Q: What is the target?

A: A RiboL-PSP-HEPN domain-containing protein from Rhodobacterales bacteria, possibly just one domain of it.

Q: Here is its sequence: MAGNRPLNIFEKTNDRATALFDYAEAHARLPIADDLVRSGVVISVAGFDRYFTAKFCDVLVPYLKASTRVSEDILERLEEAGLSTEFALELLVSDRPFRKIRTIVQNSLSKHTTHRTDVIDKLFLGLALKDLCPNAQRRVGRRNMLRRIELIVDVRNDIAHSGPVNTRGNPKAIDVEEIRRKTLDMAIFIRACDSIIDNKFGVKPVVSA

And the starting antibody Fv: VH: QVQLQQPGTDLVKPGASVKLSCKASGYNFSLAQIHWVKQRPGQGLEWIGNIFVLLNVINQNEKFKNKATLTVDKSSSTAYMHLSSLTSEDSAVYYCAIMNRKNAYWGQGTTLTVSS VL: DIVMTQSQKFMSTSVGDRVSVTCKASQNVNDLLAWYQQKPGQSPKALIYSATNRYSGVPDRFTGSGSGTDFTLTISDVQSEDLTEYFCEQYGGSRSTFGGGTKLEIK

Predicted starting complex, target first:
Amino acid sequence: MAGNRPLNIFEKTNDRATALFDYAEAHARLPIADDLVRSGVVISVAGFDRYFTAKFCDVLVPYLKASTRVSEDILERLEEAGLSTEFALELLVSDRPFRKIRTIVQNSLSKHTTHRTDVIDKLFLGLALKDLCPNAQRRVGRRNMLRRIELIVDVRNDIAHSGPVNTRGNPKAIDVEEIRRKTLDMAIFIRACDSIIDNKFGVKPVVSA
Amino acid sequence: QVQLQQPGTDLVKPGASVKLSCKASGYNFSLAQIHWVKQRPGQGLEWIGNIFVLLNVINQNEKFKNKATLTVDKSSSTAYMHLSSLTSEDSAVYYCAIMNRKNAYWGQGTTLTVSS
Amino acid sequence: DIVMTQSQKFMSTSVGDRVSVTCKASQNVNDLLAWYQQKPGQSPKALIYSATNRYSGVPDRFTGSGSGTDFTLTISDVQSEDLTEYFCEQYGGSRSTFGGGTKLEIK
């Protein structure tokens, strides 16, 4: 239902990637079938990054309101996002200062992208949530899940830097079955992370100002 | 390098109000959480509350909710605690502090004396 | 509110001894506990954060231990300057509370 916006947005994004994989499989004879699969990978990894950035910001505001002592890691992130004394004065006159802080932090995190599991773990460690990614893998009970997630991120990066298949008959560019399996791992992983984050913080799913 | 400057003493009459100050330097004031702590002579430390400057969020010991009001002046990097309806029970040293998970910086304290 | 109890108000010890100051929380505070030293006429000095981590410049003879509800500050090889007062503080939520303090005295 309403309430868990980062997870719901991810699920909708993932549905679009799956539709691209489905269409590519049904029309494998098209010259662009593999390009549709590549597009699905790009969309899926973008949804992965967006989820963790948005979920962090959803938890950040309640954390800042409720913490007697905010961690140095979080204070450094606020400073990197450009929160200065002058900006703090602007917040005093804002109708929705917490939404403004959320937006600024989310934009800052998006510039540095959050798609490696060690980066994700470091991000949430600042909120005193240790070992998010390993615990999510343990919860789902699948070995090497973190490695497989890193591999699909590598595939996205290769797509961004490499051209499509050439006419020289070099190895096939992309295997939709392998991509579909890895995309499923990403979705299962995100659902486990979401459950762990919500359980740790006892969080109302939506922070709206 | 971080310094919290507090006046050393203040003498006030019962029933009056006082505004204690804490000027911060060497720290990014916008990101400060300013804590206030009371210590009566020969007694332990008592947490009054804090204010997160960036968000203007105040958390406060319920005992002090009708006694102490926490504010900041961001342009002067100064935190204030207003104490109202003073009695002899309010005679104490009042410390300000910036306390993070890994760092704690304390002012020297203001000795408030409430005397007839 | 979370009550922090230091059951011994006074403890006698000798220079060179090992002494342990205890602190008990009324609820689980995980590891979000600090220890402070306060000499007469001075501001508190932070010793330990997150139950076990020394602040910069704090001598190795100060060791914090415990988690949840039971916490201990251990001073090994007590020095004469250590014969003063110690407070615990929980900061596991939106409100902080201090223990009542423990004064170390020469035997």
């Amino acid at each position: 239902m309403a309430g868990n916006r980062p997870l719901n947005i991810f699920e909708k994004t993932n549905d679009r990637a799956t539709a691209l994989f489905d269409y590519a499989e049904a029309h494998a004879r098209l010259p662009i079938a593999d390009d549709l699969v590549r597009s699905g990978v790009v969309i899926s990894v973008a949804g992965f990054d967006r989820y963790f950035t948005a979920k962090f910001c959803d938890v950040l505001v309640p954390y800042l309101k409720a913490s007697t002592r905010v961690s140095e890691d979080i204070l450094e992130r606020l400073e990197e996002a450009g929160l200065s004394t002058e900006f703090a004065l602007e917040l005093l006159v804002s109708d929705r200062p917490f939404r403004k802080i959320r937006t600024i932090v989310q934009n800052s995190l998006s510039k540095h992208t959050t798609h490696r599991t060690d980066v994700i773990d470091k991000l949430f460690l600042g909120l005193a949530l240790k070992d998010l990614c390993p615990n999510a893998q343990r919860r789902v009970g699948r070995r090497n899940m973190l490695r497989r997630i890193e591999l699909i991120v590598d595939v996205r990066n290769d797509i961004a830097h490499s051209g499509p298949v050439n006419t020289r008959g070099n190895p096939k560019a992309i295997d939709v079955e392998e991509i579909r399996r890895k995309t499923l791992d990403m979705a299962i992983f995100i659902r486990a992370c979401d459950s762990i984050i919500d359980n740790k913080f006892g969080v109302k799913p939506v922070v709206s100002a | 390098q971080v310094q919290l400057q507090q006046p050393g003493t203040d003498l006030v009459k019962p029933g009056a109000s006082v505004k204690l100050s804490c000027k911060a330097s060497g720290y990014n004031f916008s990101l400060a959480q300013i804590h206030w702590v009371k210590q009566r002579p020969g007694q332990g430390l008592e947490w009054i509350g804090n204010i997160f400057v960036l968000l203007n969020v105040i958390n406060q010991n319920e005992k002090f909710k009708n006694k102490a009001t926490l504010t900041v002046d961001k342009s002067s990097s100064t935190a204030y605690m207003h104490l109202s309806s003073l009695t002899s029970e309010d005679s104490a040293v009042y410390y300000c502090a910036i306390m993070n998970r890994k760092n704690a910086y304390w002012g020297q304290g203001t000795t408030l004396t409430v005397s007839s | 509110d979370i009550v922090m109890t230091q059951s011994q108000k006074f403890m006698s010890t000798s220079v060179g001894d090992r002494v342990s100051v205890t602190c008990k929380a009324s609820q689980n505070v995980n590891d979000l506990l600090a220890w402070y030293q306060q000499k007469p006429g001075q501001s508190p000095k932070a010793l330990i954060y997150s139950a076990t981590n020394r602040y910069s410049g704090v001598p190795d003879r100060f060791t914090g231990s415990g988690s949840g509800t039971d916490f201990t500050l251990t001073i090994s090889d007590v020095q004469s300057e250590d014969l003063t007062e110690y407070f615990c503080e929980q900061y596991g939520g939106s409100r902080s509370t201090f223990g009542g303090g423990t004064k170390l005295e020469i035997k």

Where is the site?

A: It spans helical residues between Leu64 and Ile101, plus the loops Ser67–Ser71 and Leu83–Thr85. Antibody residues are marked HC (heavy chain) or LC (light chain) and numbered sequentially along each; unmarked residues are the target's. All structures and binding outcomes here are predictions, with no experimental measurements behind them.

Q: HC Asn103 hydrogen-bonds to Glu72. Is the HC N103Q variant a better binder than the start?

A: No, they're predicted to be on par. The longer glutamine only grazes Glu72, so that bond seems dispensable. The start remains the current lead.

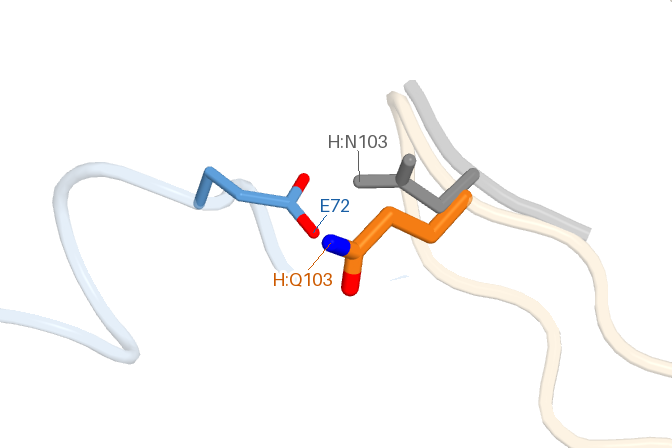
HC N103Q beside Glu72, with the old side chain gray, the new one orange and the target's residues blue. In every panel, a dashed line is a polar contact in that particular model; the description keeps to bonds found in a majority of the models.

Q: HC Phe52 rests against Val70 and Leu75. How would you sort HC F52G: stronger, weaker or no change?

A: Much weaker in the prediction, with no reliable pose. Glycine has no side chain, so it probably leaves a hydrophobic cavity.

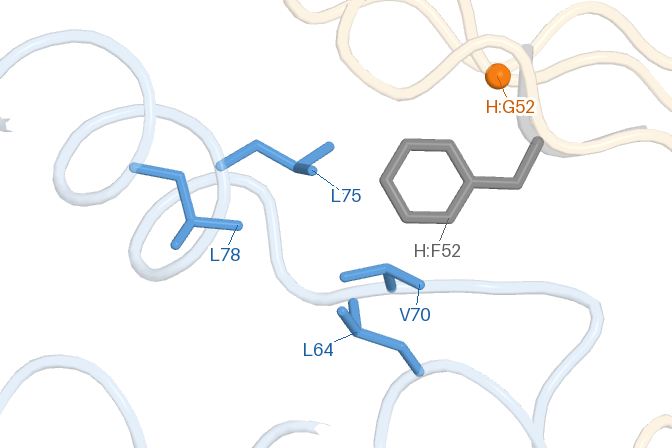
HC F52G with Leu64, Val70, Leu75 and Leu78.

Q: HC Leu54 contacts Leu83, Ala88 and Leu91, while HC Leu55 meets Leu64, Phe98 and Ile101. Do HC L54Y and L55V together improve recognition?

A: No, predicted recognition worsens sharply, and the placement becomes uncertain. Tyrosine may crowd this nonpolar surface, or valine may fall short of it.

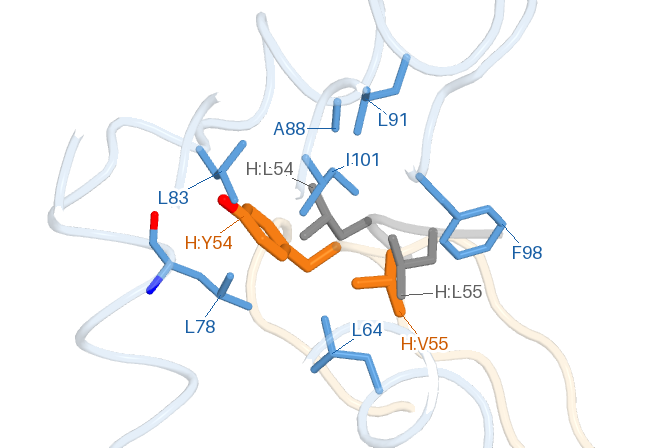
HC L54Y and L55V, laid onto the earlier pose, near Leu64, Leu83, Phe98 and Ile101.

Q: HC Lys102 lies against Glu72 and bonds to it through its own backbone. Does HC K102F, paired with HC L54Y, tighten or loosen the modelled complex?

A: It loosens it greatly, leaving no dependable pose. The recurring tyrosine is a suspect, though it never appears alone, and removing a positive charge beside Glu72 could also hurt.

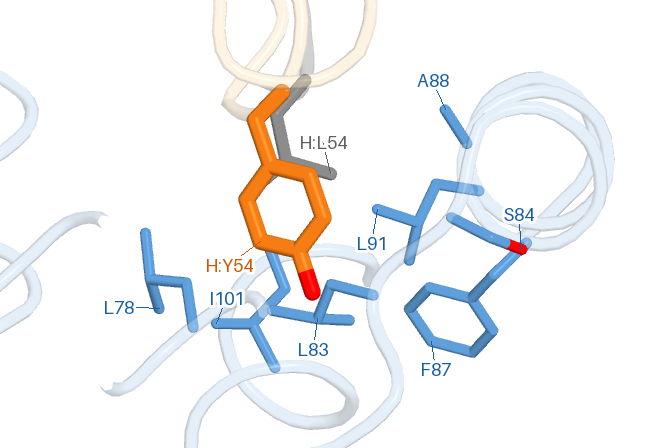
HC L54Y, laid onto the earlier pose, near Leu78, Leu83, Ala88 and Leu91.

Q: HC Arg101 touches Ser71. How would you describe the impact of HC R101T?

A: Positive, by the prediction, and this becomes the current lead. Threonine keeps the Ser71 contact, and LC Ser96 now meets Thr68. A compact side chain may sit more easily against this loop than a long, charged one.

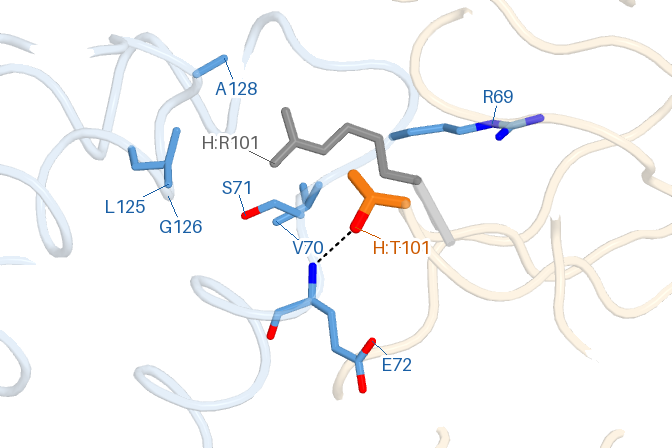
HC R101T with Arg69, Val70, Ser71 and Glu72.

Q: HC Leu31 contacts Leu78 and Glu79; LC Ser94 touches Ala66 and shares a backbone hydrogen bond with it. Do HC L31I and LC S94T make a better binder?

A: No, a poorer one is predicted. Isoleucine trades Leu78 for Leu75, threonine loses the backbone bond, and HC Phe52 leaves Leu75. Either swap could be responsible.

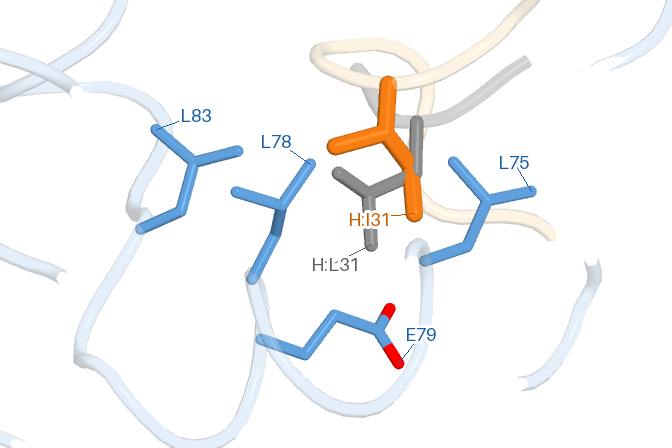
HC L31I with Leu75, Leu78 and Glu79.

Q: HC Asn100 sits against Leu75; LC Tyr91 lines Arg69 and bonds to Thr68 through its backbone. Are HC N100I and LC Y91K together stronger, weaker or no change?

A: Far weaker as computed, without a trustworthy pose. Lysine may repel Arg69, and isoleucine may suit the polar surroundings poorly, but their effects can't be separated.

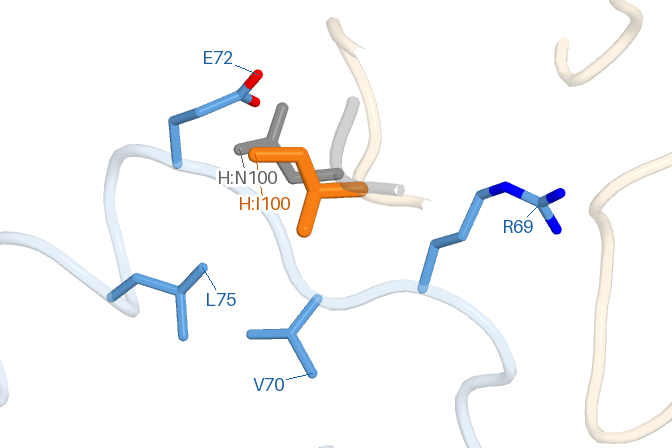
HC N100I with Arg69, Val70, Glu72 and Leu75.

Q: Back at HC Leu31, against Leu78 and Glu79, does HC L31V alone improve recognition?

A: No, predicted recognition worsens. Valine reaches only Leu75. Like isoleucine, it branches close to the backbone and misses Leu78, suggesting that leucine's shape matters.

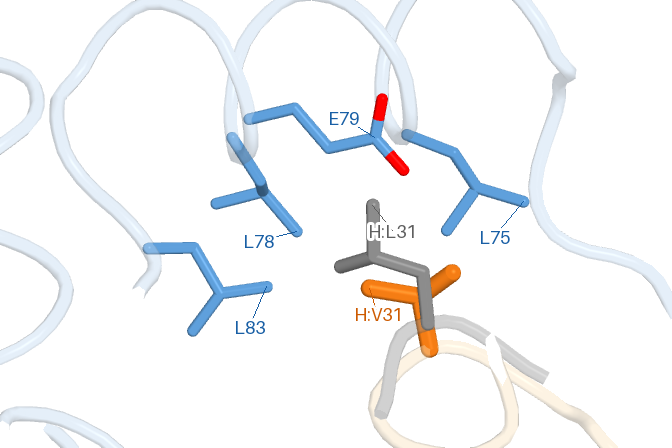
HC L31V with Leu75, Leu78 and Glu79.

Q: HC Asn59 hydrogen-bonds to the Lys65 backbone. Does HC N59Y tighten or loosen the modelled complex?

A: It loosens it. Tyrosine keeps that bond and HC Thr101 gains one to Val70, but HC Trp47, Phe52 and Leu55 lose touch with Thr68, Leu75 and Ile101, respectively. The bulky ring may disturb the surrounding fit.

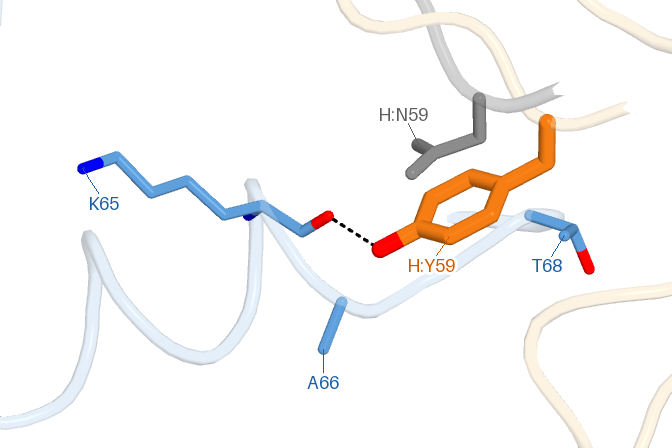
HC N59Y with Lys65, Ala66 and Thr68.

Q: What impact does HC N100S have, replacing the asparagine that touches Leu75?

A: A positive one is predicted, making this the current lead. Serine hydrogen-bonds to Glu72, its backbone bonds to Arg69, and HC Thr101 gains bonds along the Arg69–Ser71 backbone. The smaller residue probably lets CDR-H3 settle closer, outweighing some lost LC contacts with Thr68.

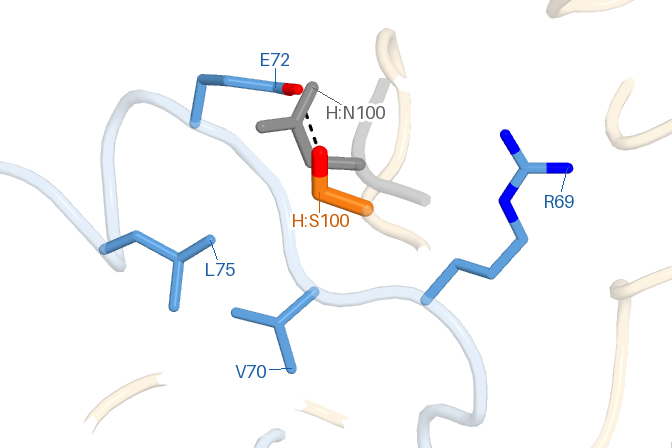
HC N100S with Arg69, Val70, Glu72 and Leu75.

Q: HC Val57 contacts Lys65 and Phe98. Is HC V57W a better binder than the current lead?

A: No, it's predicted to be poorer. Tryptophan keeps only Phe98, and the antibody shifts. New contacts form around Glu72 and Leu75, but HC Gln33 loses its bonds to the Ser67 and Thr68 backbone, and HC Leu55 leaves Leu64. The ring is probably too large.

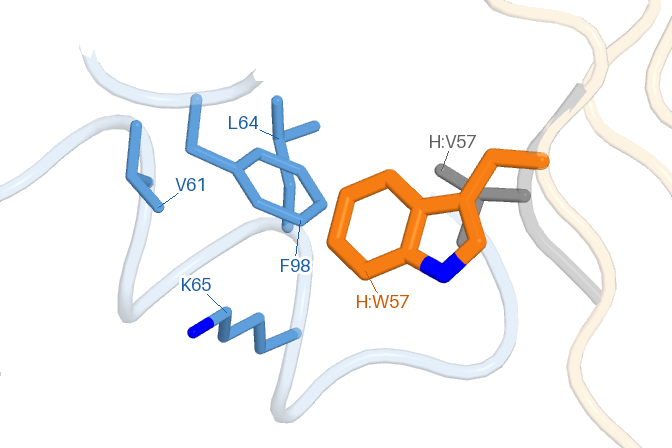
HC V57W near Leu64, Lys65 and Phe98, with the old binder laid onto the new pose.

Q: HC Ser30 now only skims Leu83–Thr85 and Ala88, while HC Leu55 meets Leu64, Phe98 and Ile101. Where do HC S30N and L55I together fall: stronger, weaker or no change?

A: Stronger in the prediction, and both enter the current lead. Asparagine bonds to the Ser84 backbone and reaches Leu89; isoleucine trades Ile101 for Lys65. HC Leu54 also gains Leu78, and LC Gly93 bonds to Thr68. Either swap, or both, may improve the fit.

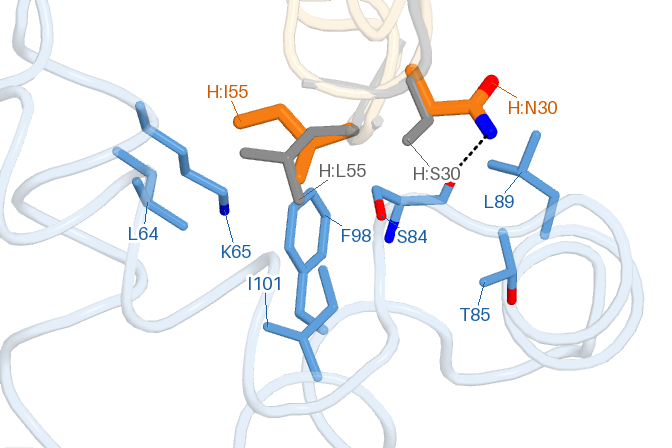
HC S30N and L55I with Leu64, Lys65, Ser84, Leu89 and Phe98.

Q: HC Asn30 has that Ser84 backbone bond and touches Ser84 and Leu89. Does HC N30F improve recognition?

A: No, predicted recognition is about the same, so asparagine stays. Phenylalanine covers both residues without the bond. Perhaps covering this surface matters more than bonding to it.

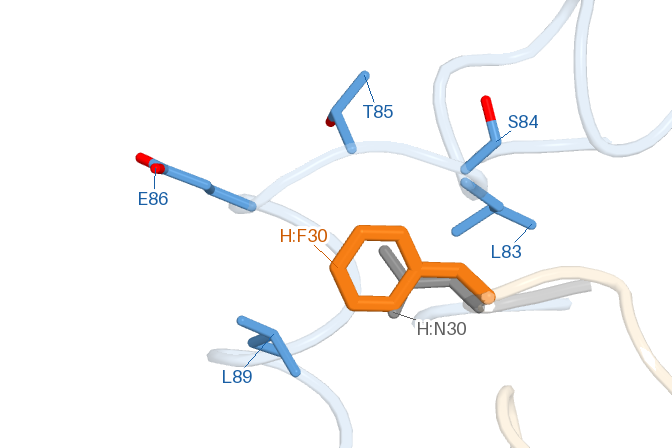
HC N30F with Ser84, Thr85 and Leu89.

Q: HC Ser100 bonds to Arg69 and Glu72, and LC Ser96 just brushes Thr68. Do HC S100D and LC S96D tighten or loosen the modelled complex?

A: They loosen it. LC Asp96 gains a Thr68 hydrogen bond and an Arg69 salt bridge, but HC Asp100 loses serine's bonds and rests against Leu75, while HC Thr101 loses its Arg69 bond. Repulsion from Glu72 is plausible, though neither swap is isolated.

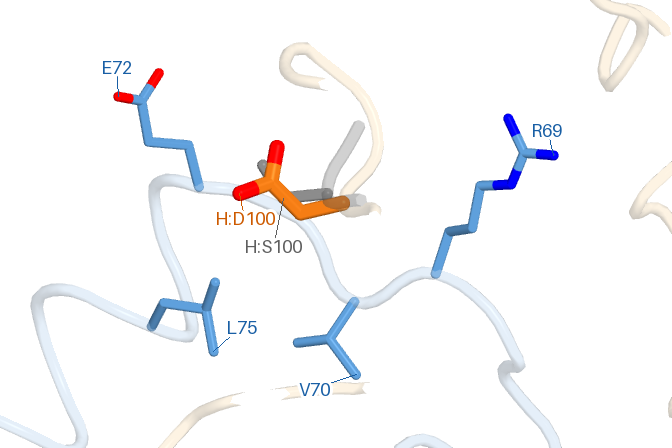
HC S100D with Arg69, Val70, Glu72 and Leu75.

Q: HC Asn28 bonds to Glu79 and touches Ser84; HC Thr101 bonds along the Arg69–Ser71 backbone. What is the impact of HC N28P with T101V?

A: Negligible, as predicted, so neither is kept. Proline loses Glu79 and scarcely reaches Ser84. Valine lies along the loop and retains the backbone bond to Val70. The Glu79 bond looks expendable, unless the swaps offset each other.

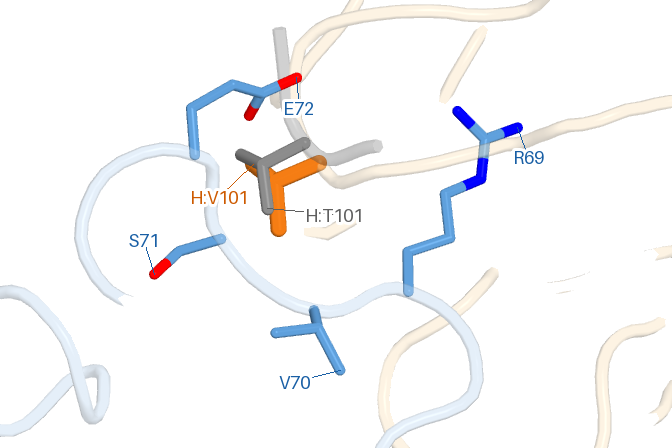
HC T101V with Arg69, Val70, Ser71 and Glu72.

Q: Is HC T101V alone, replacing that loop-bonded threonine, a better binder?

A: No, the prediction puts them on par, and threonine stays. Valine gives up the hydroxyl's bonds but contacts Arg69 and Ser71 and still bonds to Val70. Compact shape seems to be what counts, and the proline apparently made little difference.

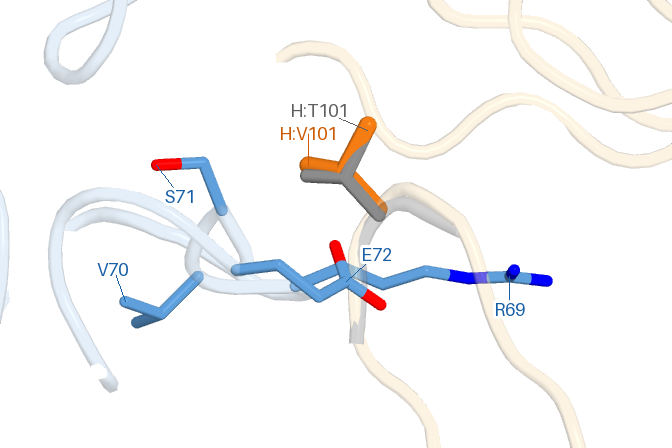
HC T101V alone beside Arg69, Val70 and Ser71.

Q: HC Leu54 now nestles among Leu78, Leu83 and Leu92. Is HC L54R stronger, weaker or no change?

A: Much weaker by prediction, with no convincing pose. Burying a long, charged side chain among leucines is probably costly. Together with the tyrosine variants, this suggests a pocket that resists larger, more polar residues.

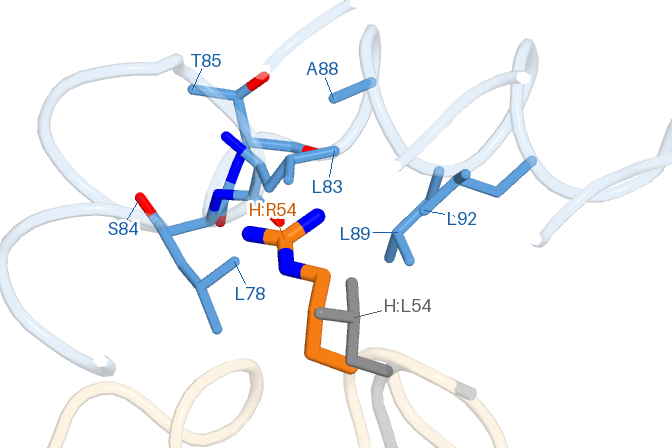
HC L54R, laid onto the earlier pose, near Leu78, Leu83 and Leu92.

Q: Which design is best overall?

A: The one carrying HC S30N, L55I, N100S and R101T, with LC unchanged. It is predicted to bind far better than the start, and its modelled interface is confident.

Its sequence is: VH: QVQLQQPGTDLVKPGASVKLSCKASGYNFNLAQIHWVKQRPGQGLEWIGNIFVLINVINQNEKFKNKATLTVDKSSSTAYMHLSSLTSEDSAVYYCAIMSTKNAYWGQGTTLTVSS VL: DIVMTQSQKFMSTSVGDRVSVTCKASQNVNDLLAWYQQKPGQSPKALIYSATNRYSGVPDRFTGSGSGTDFTLTISDVQSEDLTEYFCEQYGGSRSTFGGGTKLEIK

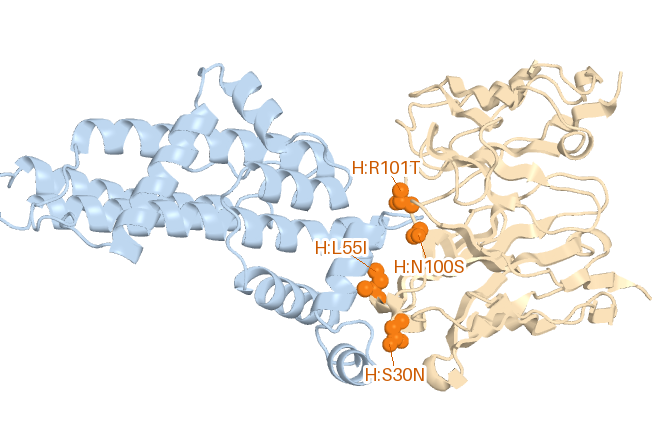
The whole final complex, with the target pale blue, the binder pale orange and side chains that differ from the start as orange spheres.

Q: What does this target want from a binder?

A: The predictions favor a close polar fit around Ser67–Glu72. HC Gln33, His35 and Asn50 bond to the loop's backbone, while LC Tyr36, Tyr55, Glu89 and Tyr91 surround Arg69, although of these only LC Tyr91 is varied, and never alone. Small, uncharged residues do best just opposite: serine at HC 100, and threonine or valine at HC 101.

The neighboring hydrophobic surface favors well-fitted nonpolar side chains: HC Leu31 against Leu78, HC Phe52 against Leu64 and Val70, HC Leu54 among the leucines, and HC Ile55 by Phe98. HC 30 accepts asparagine or phenylalanine, and HC 28 and 103 appear tolerant.

The predictions argue against stripping the ring from HC 52, early branching at HC 31, charge at HC 54, and bulky aromatics at HC 57 and 59. Paired swaps also cast doubt on tyrosine at HC 54 and on placing like charges beside Arg69 or Glu72.